# Design review: a minibinder for the transcriptional regulator MraZ

The target is the transcriptional regulator MraZ from Paracoccaceae, and the binder is a 74-residue minibinder.

Target sequence: MARRFRGQFHQKVDAKGRVSIPALFRRVIEACDPDHVDGQRPNLVIHFGPRTQAFLTGYTIEAMDDIDRRIDALPRGSRARRTLELTVHGQSLPTQLDEDGRIVLPQRLRERLGLEGEAFFIAAGDSFQIWKPETFEIEEARTEAWLEEQGPDFDPFSLLPDLPGTDGGA

Starting binder sequence: SVLEKLEEIRSLREKIPKDLVKQAEYMIENYEEYMESASASRSAQFIFGAEVFYNYTMALLAELEAEAEEEEEQ

Predicted complex (target, then binder):
């Protein structure tokens, strides 16, 4: 089963804030929930972030467990650890899919994003993002404009760093 | 077209998991909204999502059929 999210999907949001998670995304969520048993509701974590963040992020349990382990490896009491505890742990909502593959987005999060009956879901590797569609169009246009400024020969893959131990062994 | 691909997925209802069939039905129901009255950006996003969904579903179907053939041979 896939361990990375891929694709993008529009989903209707009802008046009570229920929204179906795209089927492909549900399959990743199930595959990455170590406690999931067929017939039981799978779990995920919604990170809502600071008030200026225009989207929500959905993490699998496996991805969030990895983040938690990395935070726990920081020195207890350090500024880095305290910052991450506040911005990750304190701004996360444990969430469960219902029998129909839906989640309930709390009203305050829907109001913060300005959702009006539709949400746009887009994959971001081991996570996905939930956007107001119109807000994402602005972000998408901004990214396209930046790519055009780099010229027609720019390869976005050049943004990737070299990985330790894979290509540096020359 | 992506409509034809979505309809193909729906036609496979007895061969693939129900969650994929329901996703196809949802996208077929909304097809006209995204293709005929939505902005060009929204239409392109819908098309891309449908293409990813189709490719995933057809790959899964091939895996399921290969597994069934192996079980029959044993």
């Amino acid at each position: 089963m896939a361990r990375r999210f891929r694709g993008q999907f529009h989903q209707k949001v009802d008046a009570k804030g229920r929204v179906s998670i795209p089927a492909l995304f549900r399959r990743v969520i199930e595959a990455c929930d170590p406690d999931h048993v067929d017939g039981q509701r799978p779990n995920l974590v919604i990170h809502f972030g600071p008030r200026t963040q225009a989207f929500l992020t959905g993490y699998t349990i496996e991805a969030m467990d990895d983040i938690d382990r990395r935070i726990d490896a920081l020195p207890r009491g350090s500024r880095a650890r305290r910052t991450l505890e506040l911005t990750v742990h304190g701004q996360s909502l444990p969430t469960q899919l219902d029998e129909d593959g839906r989640i309930v987005l709390p009203q305050r999060l829907r109001e913060r994003l300005g959702l009006e009956g539709e949400a746009f879901f887009i994959a971001a590797g081991d996570s996905f993002q939930i956007w107001k569609p119109e807000t994402f169009e602005i972000e998408e246009a901004r990214t396209e404009a930046w790519l055009e400024e780099q010229g027609p020969d720019f390869d976005p893959f050049s943004l990737l760093p070299d990985l330790p131990g894979t290509d540096g062994g020359a | 077209s992506v409509l034809e691909k979505l309809e193909e997925i729906r036609s496979l209802r007895e061969k693939i998991p129900k969650d994929l069939v329901k996703q196809a039905e949802y996208m077929i129901e909304n097809y006209e909204e995204y293709m005929e009255s939505a902005s060009a950006s929204r239409s392109a996003q819908f098309i891309f999502g449908a293409e990813v969904f189709y490719n995933y579903t057809m790959a899964l179907l091939a895996e399921l059929e290969a597994e069934a053939e192996e079980e029959e041979e044993q």

All structures and binding outcomes described here were computed; none was measured.

## 1. Positions 20 and 23

The first variant put tyrosine in place of Leu20 and serine in place of Gln23, both on the binder's helix 2. Leu20 had packed against the target's Arg27. Gln23 had hydrogen-bonded through its side chain to the backbone of the target's Ala23 and rested against that residue.

With both mutations in place, the binder was predicted to bind the target much worse, so the starting design remained the incumbent. Tyr20 kept Arg27 and added the target's Leu24, and the binder's Asp19 gained a salt bridge to target Arg26. But Ser23 only grazed target Ala23 and Arg26, while binder Pro17 and Phe53 lost their packing on Arg27 and Phe9. Serine was probably too short to replace glutamine's contacts, though the pair was not separated.

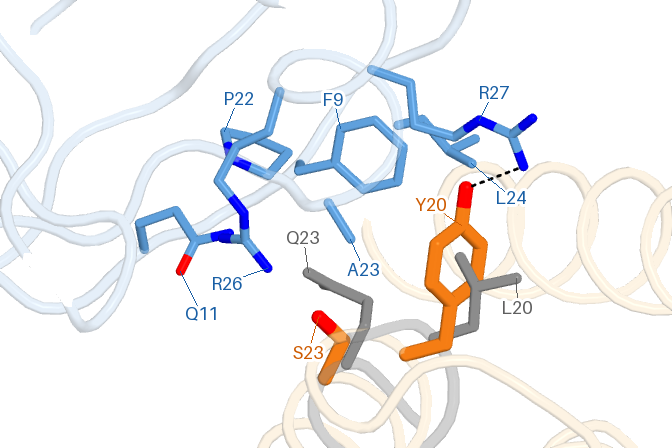
Tyrosine in place of Leu20 and serine in place of Gln23, with the old side chains in gray, the new ones in orange and target residues including Ala23, Leu24 and Arg27 in blue. Each close-up shows one of several predicted models, with close polar atoms joined by dashes; the text follows the consensus of the predictions, so the two can differ.

## 2. Positions 20 and 48

Next came threonine in place of Leu20 and leucine in place of Phe48. Leu20 still packed on target Arg27; Phe48, on helix 3, packed on the target's Gln8.

The predicted direction for binding was downward, by a plain but not extreme step, and the incumbent stayed. Thr20 came only loosely near target Ala23 and no longer packed on Arg27, and the binder's Tyr56 let go of Arg27 too. Leu48 held its place on Gln8. The likeliest reason is that threonine, smaller and more polar than leucine, offered less surface to cover the arginine.

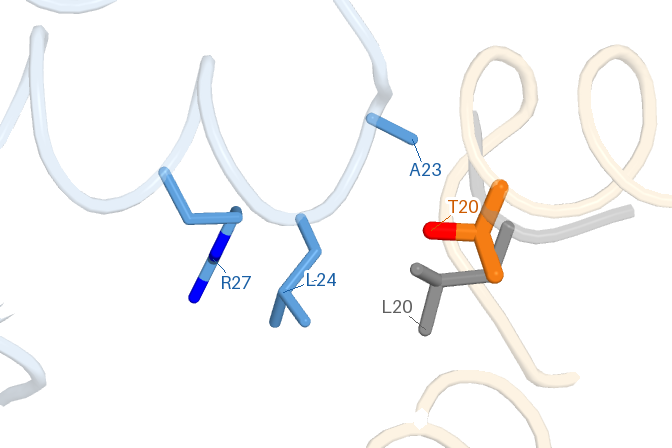
Threonine in place of Leu20, near the target's Ala23, Leu24 and Arg27.

## 3. Positions 49 and 60

This variant carried leucine in place of Gly49 and glutamate in place of Leu60, both on helix 3. Gly49 sat close to target Gln8 and Phe9 without firm contact, and Leu60 lay at the edge of target Arg27.

Against the incumbent, the variant lost on predicted affinity by a wide margin and was set aside. The model did not settle on a reliable way of docking it, so there were no new contacts to read. Leucine may simply have been too bulky where glycine had no side chain at all. Glutamate had an opposite charge to offer Arg27, but that did not rescue the pair.

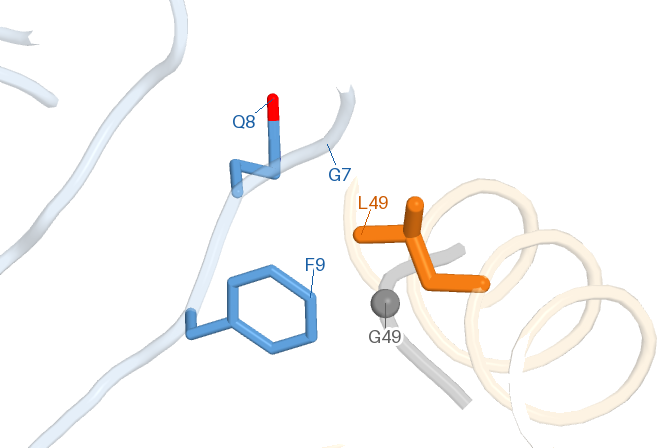
Leucine in place of Gly49, beside the target's Gly7, Gln8 and Phe9.

## 4. Positions 42 and 48

Here phenylalanine went in place of Arg42 and asparagine in place of Phe48, again on helix 3. Arg42 had formed salt bridges with the target's Glu118 and Glu134 and packed on its Glu137. Phe48 had packed on target Gln8.

The variant's predicted affinity, set against the incumbent's, came out ahead, and it became the new incumbent. Phe42 gave up the salt bridges and packed on target His10 and Pro133 instead, while Asn48 stayed on Gln8. The binder's Tyr34 added packing on target Lys12, though Ser41 lost a hydrogen bond to Glu140. An aromatic ring probably suited the His10 and Pro133 surface well enough to outweigh the lost charge pairs, but asparagine's share is unknown.

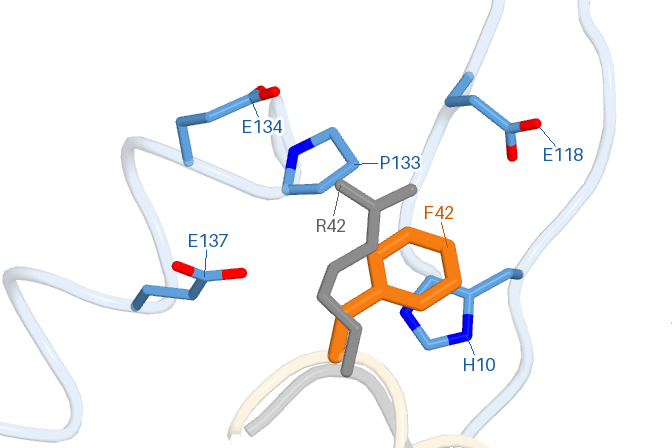
Phenylalanine in place of Arg42, with the target's His10, Glu118, Pro133, Glu134 and Glu137.

## 5. Positions 23, 33 and 53

Three mutations came together: asparagine in place of Gln23, leucine in place of Glu33 and tyrosine in place of Phe53. Gln23 held the backbone of target Ala23. Glu33, on helix 2, made a salt bridge with target Lys12 while lying close to the like-charged Glu118. Phe53, on helix 3, packed on target Phe9 and Leu24.

Together they were expected to weaken binding severely, and the incumbent was kept. No dependable docked arrangement emerged. One plausible cause is that leucine has no charge with which to answer Lys12, but any of the three could have contributed.

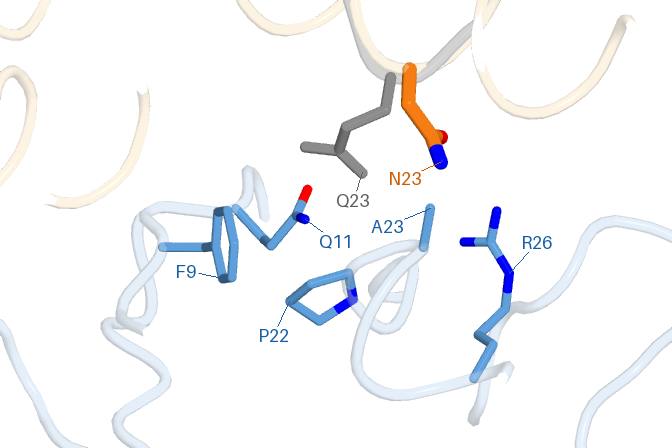
Asparagine in place of Gln23, laid onto the earlier design's pose near the target's Gln11, Ala23 and Arg26.

## 6. Positions 21 and 45

Alanine replaced Val21 on helix 2, and histidine was placed in place of Gln45 on helix 3. Val21 had no steady contact with the target. Gln45 hydrogen-bonded to target Gln8 through its backbone and to His10 and Glu140 through its side chain, and it packed on Phe120 and Phe136.

Following these changes, the binder was predicted to bind the target more tightly, and the variant became the incumbent. His45 kept every one of those contacts except the hydrogen bond to His10; elsewhere, binder Phe53 lost its packing on target Phe9. Histidine's aromatic ring may have been a better neighbor for the two target phenylalanines while still bonding to Glu140. A contribution from Ala21 cannot be excluded.

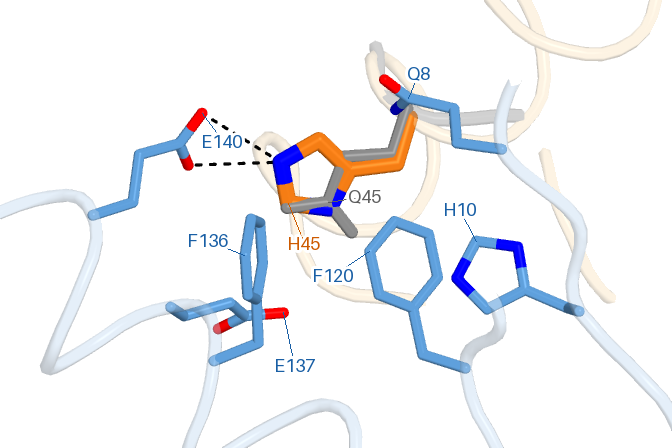
Histidine in place of Gln45, among the target's Gln8, His10, Phe120, Phe136 and Glu140.

## 7. Positions 17 and 52

This variant had alanine in place of Pro17, in the loop before helix 2, and threonine in place of Val52 on helix 3. Pro17 packed on target Arg27, and Val52 on target Gly7.

With both in place, the binder was predicted to bind the target far less well, and it was not carried forward. The model gave no trustworthy pose. Threonine is close to valine in size but more polar, which may have suited the packing against Gly7 less; alanine also offered less surface than proline.

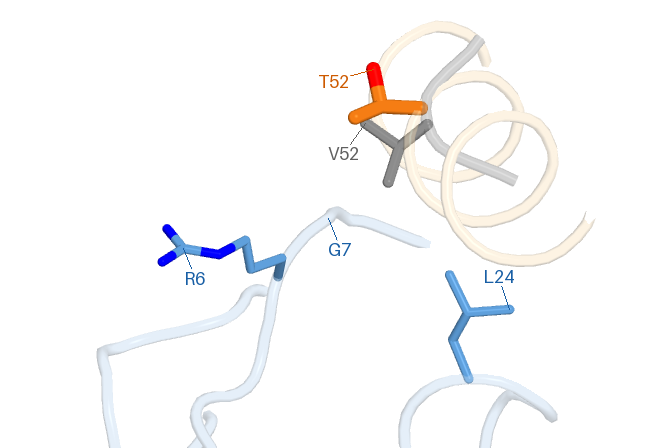
Threonine in place of Val52, laid onto the earlier design's pose near the target's Arg6, Gly7 and Leu24.

## 8. Positions 17 and 46

Position 17 was changed again, with methionine in place of Pro17, alongside leucine in place of Phe46 on helix 3. Pro17 packed on target Arg27; Phe46 only brushed target His10.

The predicted direction was sharply downward, and the incumbent stood. Again the docking was unresolved. Methionine is larger than alanine, so lost bulk alone does not explain both failures at position 17. Proline's rigidity may matter in this loop, although each attempt had a second mutation.

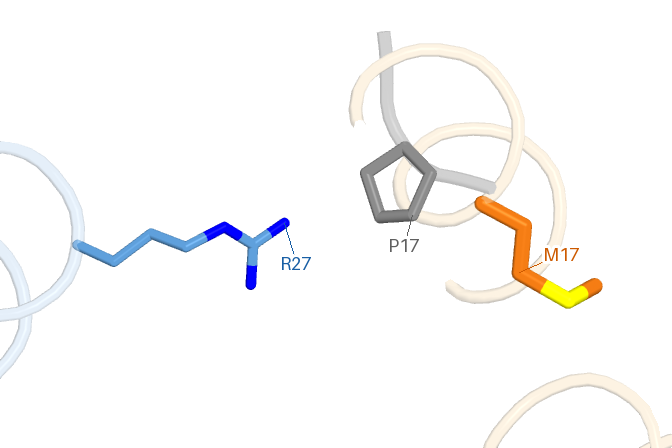
Methionine in place of Pro17, laid onto the earlier design's pose beside the target's Arg27.

## 9. Positions 19 and 23

Arginine was put in place of Asp19 and serine in place of Gln23, both on helix 2. Asp19 made a salt bridge with target Arg27, and Gln23 held the backbone of target Ala23.

Against the incumbent, this variant lost heavily on predicted affinity and was dropped. No reliable pose was found. Arginine at position 19 would have set positive charge against positive charge at Arg27, a likely cause, with serine again a possible second one.

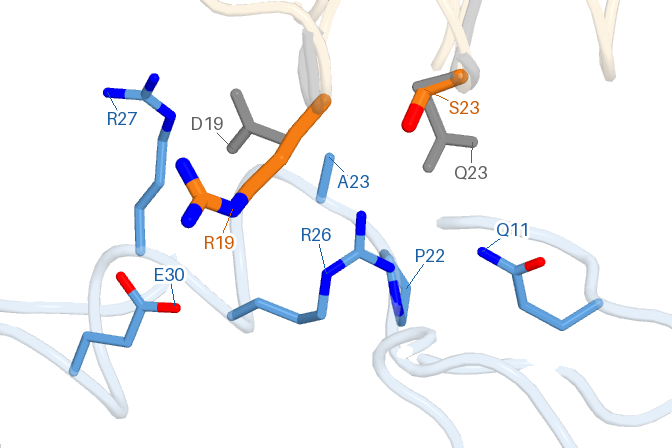
Arginine in place of Asp19 and serine in place of Gln23, laid onto the earlier design's pose near the target's Ala23, Arg26 and Arg27.

## 10. Positions 19 and 30

A gentler change followed at the same site: glutamate in place of Asp19, with aspartate in place of Asn30, also on helix 2. Asp19 paired with target Arg27, while Asn30 lay near target Lys12 with little contact.

The variant's predicted affinity came out far behind the incumbent's, which was retained. Yet Glu19 kept the salt bridge and added packing on target Ala23, and Asp30 formed a salt bridge with Lys12. Binder Leu20 lost its packing on Arg27, and Tyr34 lost its packing on His10. Asp30 also sat close to target Glu118, where like charges would repel, but the contacts do not fully account for so large a drop.

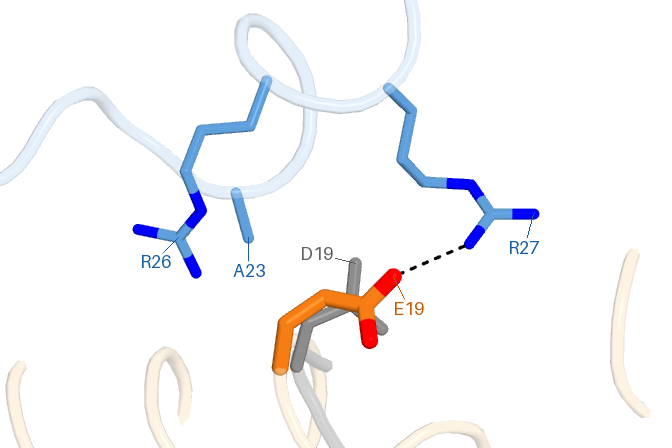
Glutamate in place of Asp19, with the target's Ala23, Arg26 and Arg27.

## 11. Positions 42, 56 and 60

Three helix 3 residues changed: methionine in place of Phe42, lysine in place of Tyr56 and phenylalanine in place of Leu60. Phe42 packed on target His10 and Pro133. Tyr56 packed on target Leu24 and Arg27 and hydrogen-bonded to Arg27. Leu60 sat at the fringe of Arg27.

The trio was expected to weaken binding greatly, and the incumbent remained. The model reached no firm pose. Lysine beside Arg27 would have brought two positive charges together, which is a reasonable suspect, but nothing separates the three effects.

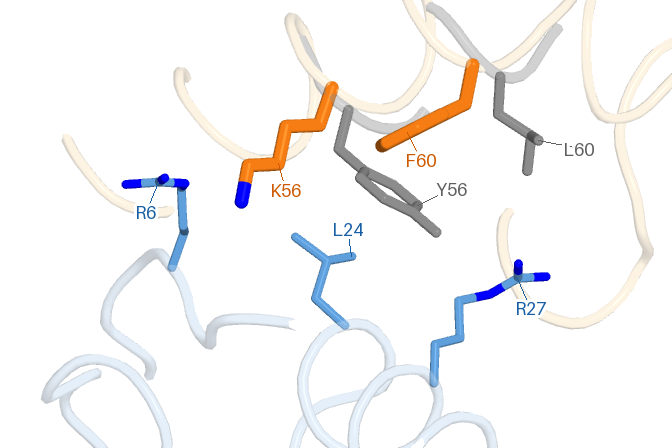
Lysine in place of Tyr56 and phenylalanine in place of Leu60, laid onto the earlier design's pose near the target's Arg6, Leu24 and Arg27.

## 12. Positions 30 and 33

Glutamine went in place of Asn30 and leucine in place of Glu33. Asn30 was a marginal neighbor of target Lys12; Glu33 formed a salt bridge with Lys12, with Glu118 close by.

Following these mutations, the binder was predicted to bind the target much less tightly, and it was not adopted. Gln30 did gain a hydrogen bond to the backbone of target His10 and packed on that residue. Leu33, however, made no steady contact, and binder Tyr34 lost its packing on His10 and Lys12. The uncharged leucine could not replace the salt bridge, probably a large part of the cost.

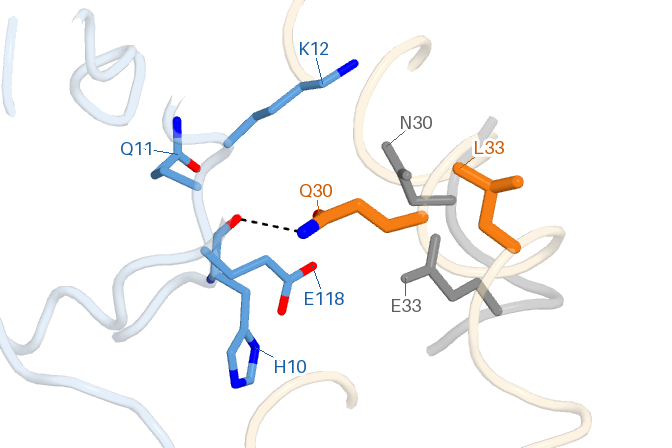
Glutamine in place of Asn30 and leucine in place of Glu33, near the target's His10, Gln11, Lys12 and Glu118.

## 13. Positions 33 and 53

Lysine was tried in place of Glu33, together with valine in place of Phe53. Glu33 paired with target Lys12 near Glu118, and Phe53 now packed on target Leu24 alone.

With both in place, the binder was predicted to bind the target much worse, leaving the incumbent unchanged. Its docking could not be resolved. Lysine might have answered Glu118, but it would also have faced the like-charged Lys12; valine, smaller than phenylalanine, offered less to Leu24.

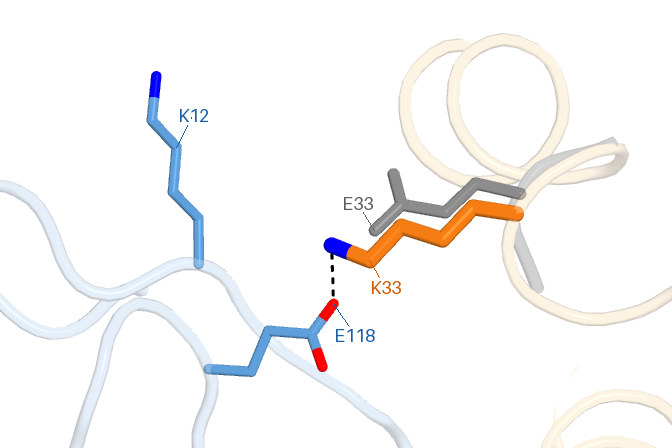
Lysine in place of Glu33, with the target's Lys12 and Glu118.

## 14. Positions 23, 33 and 53

The same three positions as in the fifth variant changed again: lysine in place of Gln23, valine in place of Glu33 and tyrosine in place of Phe53. The old residues held, in turn, target Ala23, Lys12 and Leu24.

The predicted direction was steeply downward, and the incumbent was kept. No dependable pose appeared. Valine, like leucine before it, removed the charge that paired with Lys12, though the other two changes may have done as much harm.

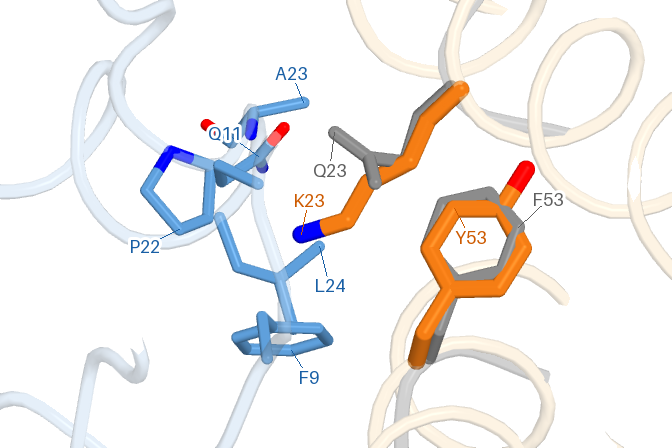
Lysine in place of Gln23 and tyrosine in place of Phe53, laid onto the earlier design's pose near the target's Phe9, Ala23 and Leu24.

## 15. Positions 9, 23 and 59

This variant combined leucine in place of Ile9 on helix 1, glutamate in place of Gln23 on helix 2 and glutamate in place of Ala59 on helix 3. Ile9 and Ala59 had no steady target contact; Gln23 bonded to the backbone of target Ala23 and packed there.

Against the incumbent, the variant won on predicted affinity and replaced it. Glu23 preserved both contacts with target Ala23 and added a hydrogen bond to target Gln11. Binder Phe42 gained a backbone hydrogen bond to His10 and packing on Glu118, while His45 lost its backbone bond to Gln8. The extra bond from Glu23 is the most visible likely reason, but the two mutations away from the interface may have helped.

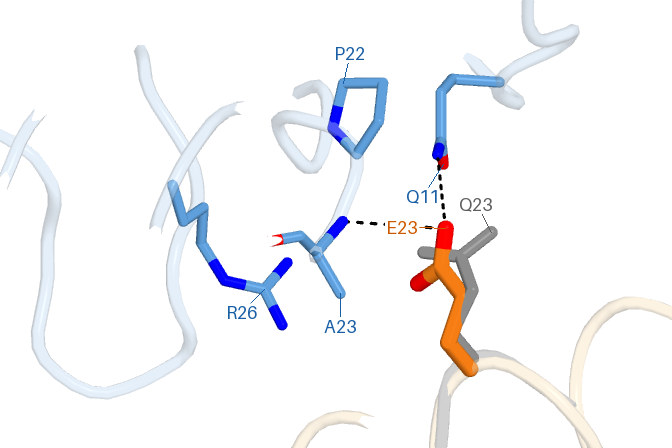
Glutamate in place of Gln23, near the target's Gln11, Pro22, Ala23 and Arg26.

## 16. Positions 33 and 46

Lysine was placed once more in place of Glu33, now with alanine in place of Phe46. Glu33 held target Lys12 by a salt bridge, and Phe46 only skimmed target His10.

The variant's predicted affinity came out behind the incumbent's, by a plain margin, and it was not carried forward. Lys33 made no steady contact, while Ala46 stayed as loosely placed near His10 as phenylalanine had been. Charge repulsion from Lys12 probably explains why lysine found no partner there.

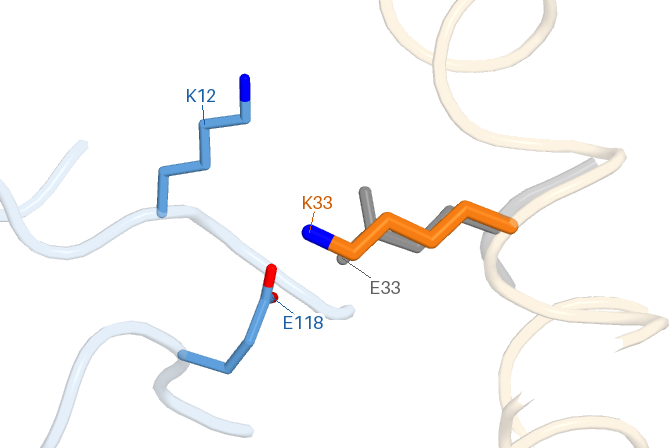
Lysine in place of Glu33, with the target's Lys12 and Glu118.

## The final design

The best design overall was the variant with Leu9, Glu23 and Glu59, which also carried the earlier Phe42, Asn48, Ala21 and His45. It was predicted to bind far better than the starting design.

Final binder sequence: SVLEKLEELRSLREKIPKDLAKEAEYMIENYEEYMESASASFSAHFINGAEVFYNYTMELLAELEAEAEEEEEQ

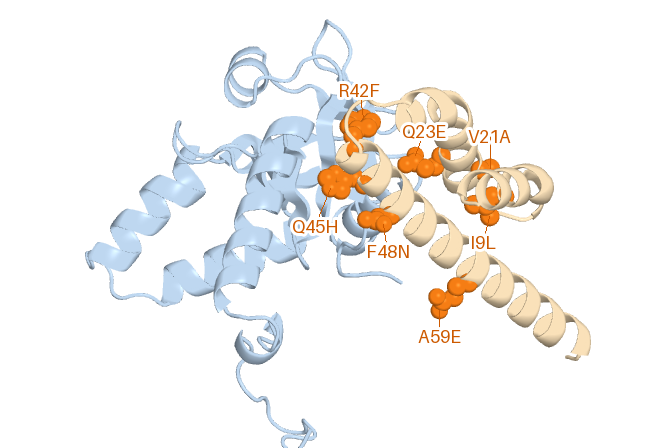
The whole final complex, with the target in pale blue, the binder in pale orange and the side chains that differ from the start as orange spheres.

## What this target wants from a binder

No mutation was tried alone, so these lessons describe what the predictions favor, not proven single effects.

Around the target's Arg27 and Leu24, they favor Asp19 for charge pairing, with Leu20, Phe53 and Tyr56 for packing. Every substitution at these positions came in a variant that fell behind. Even glutamate at 19, which kept the salt bridge, did not help in its pairing. Pro17 and Val52 are also best left alone on present evidence.

At position 23, the favored side chain is long enough to reach target Ala23 and able to hydrogen-bond; glutamate, which also reached Gln11, did best. Serine, asparagine and lysine all appeared in much weaker variants.

Facing target Lys12, position 33 wants a negative charge. Leucine, valine and lysine all accompanied losses, despite Glu118 nearby. Extra negative charge at position 30 is not a safe addition.

On helix 3, the predictions favor aromatic residues at 42 and 45, against His10 and Pro133 and against Phe120 and Phe136, with asparagine at 48 beside Gln8. Gly49 should probably stay small. Above all, a new contact is not enough if neighboring residues lose theirs.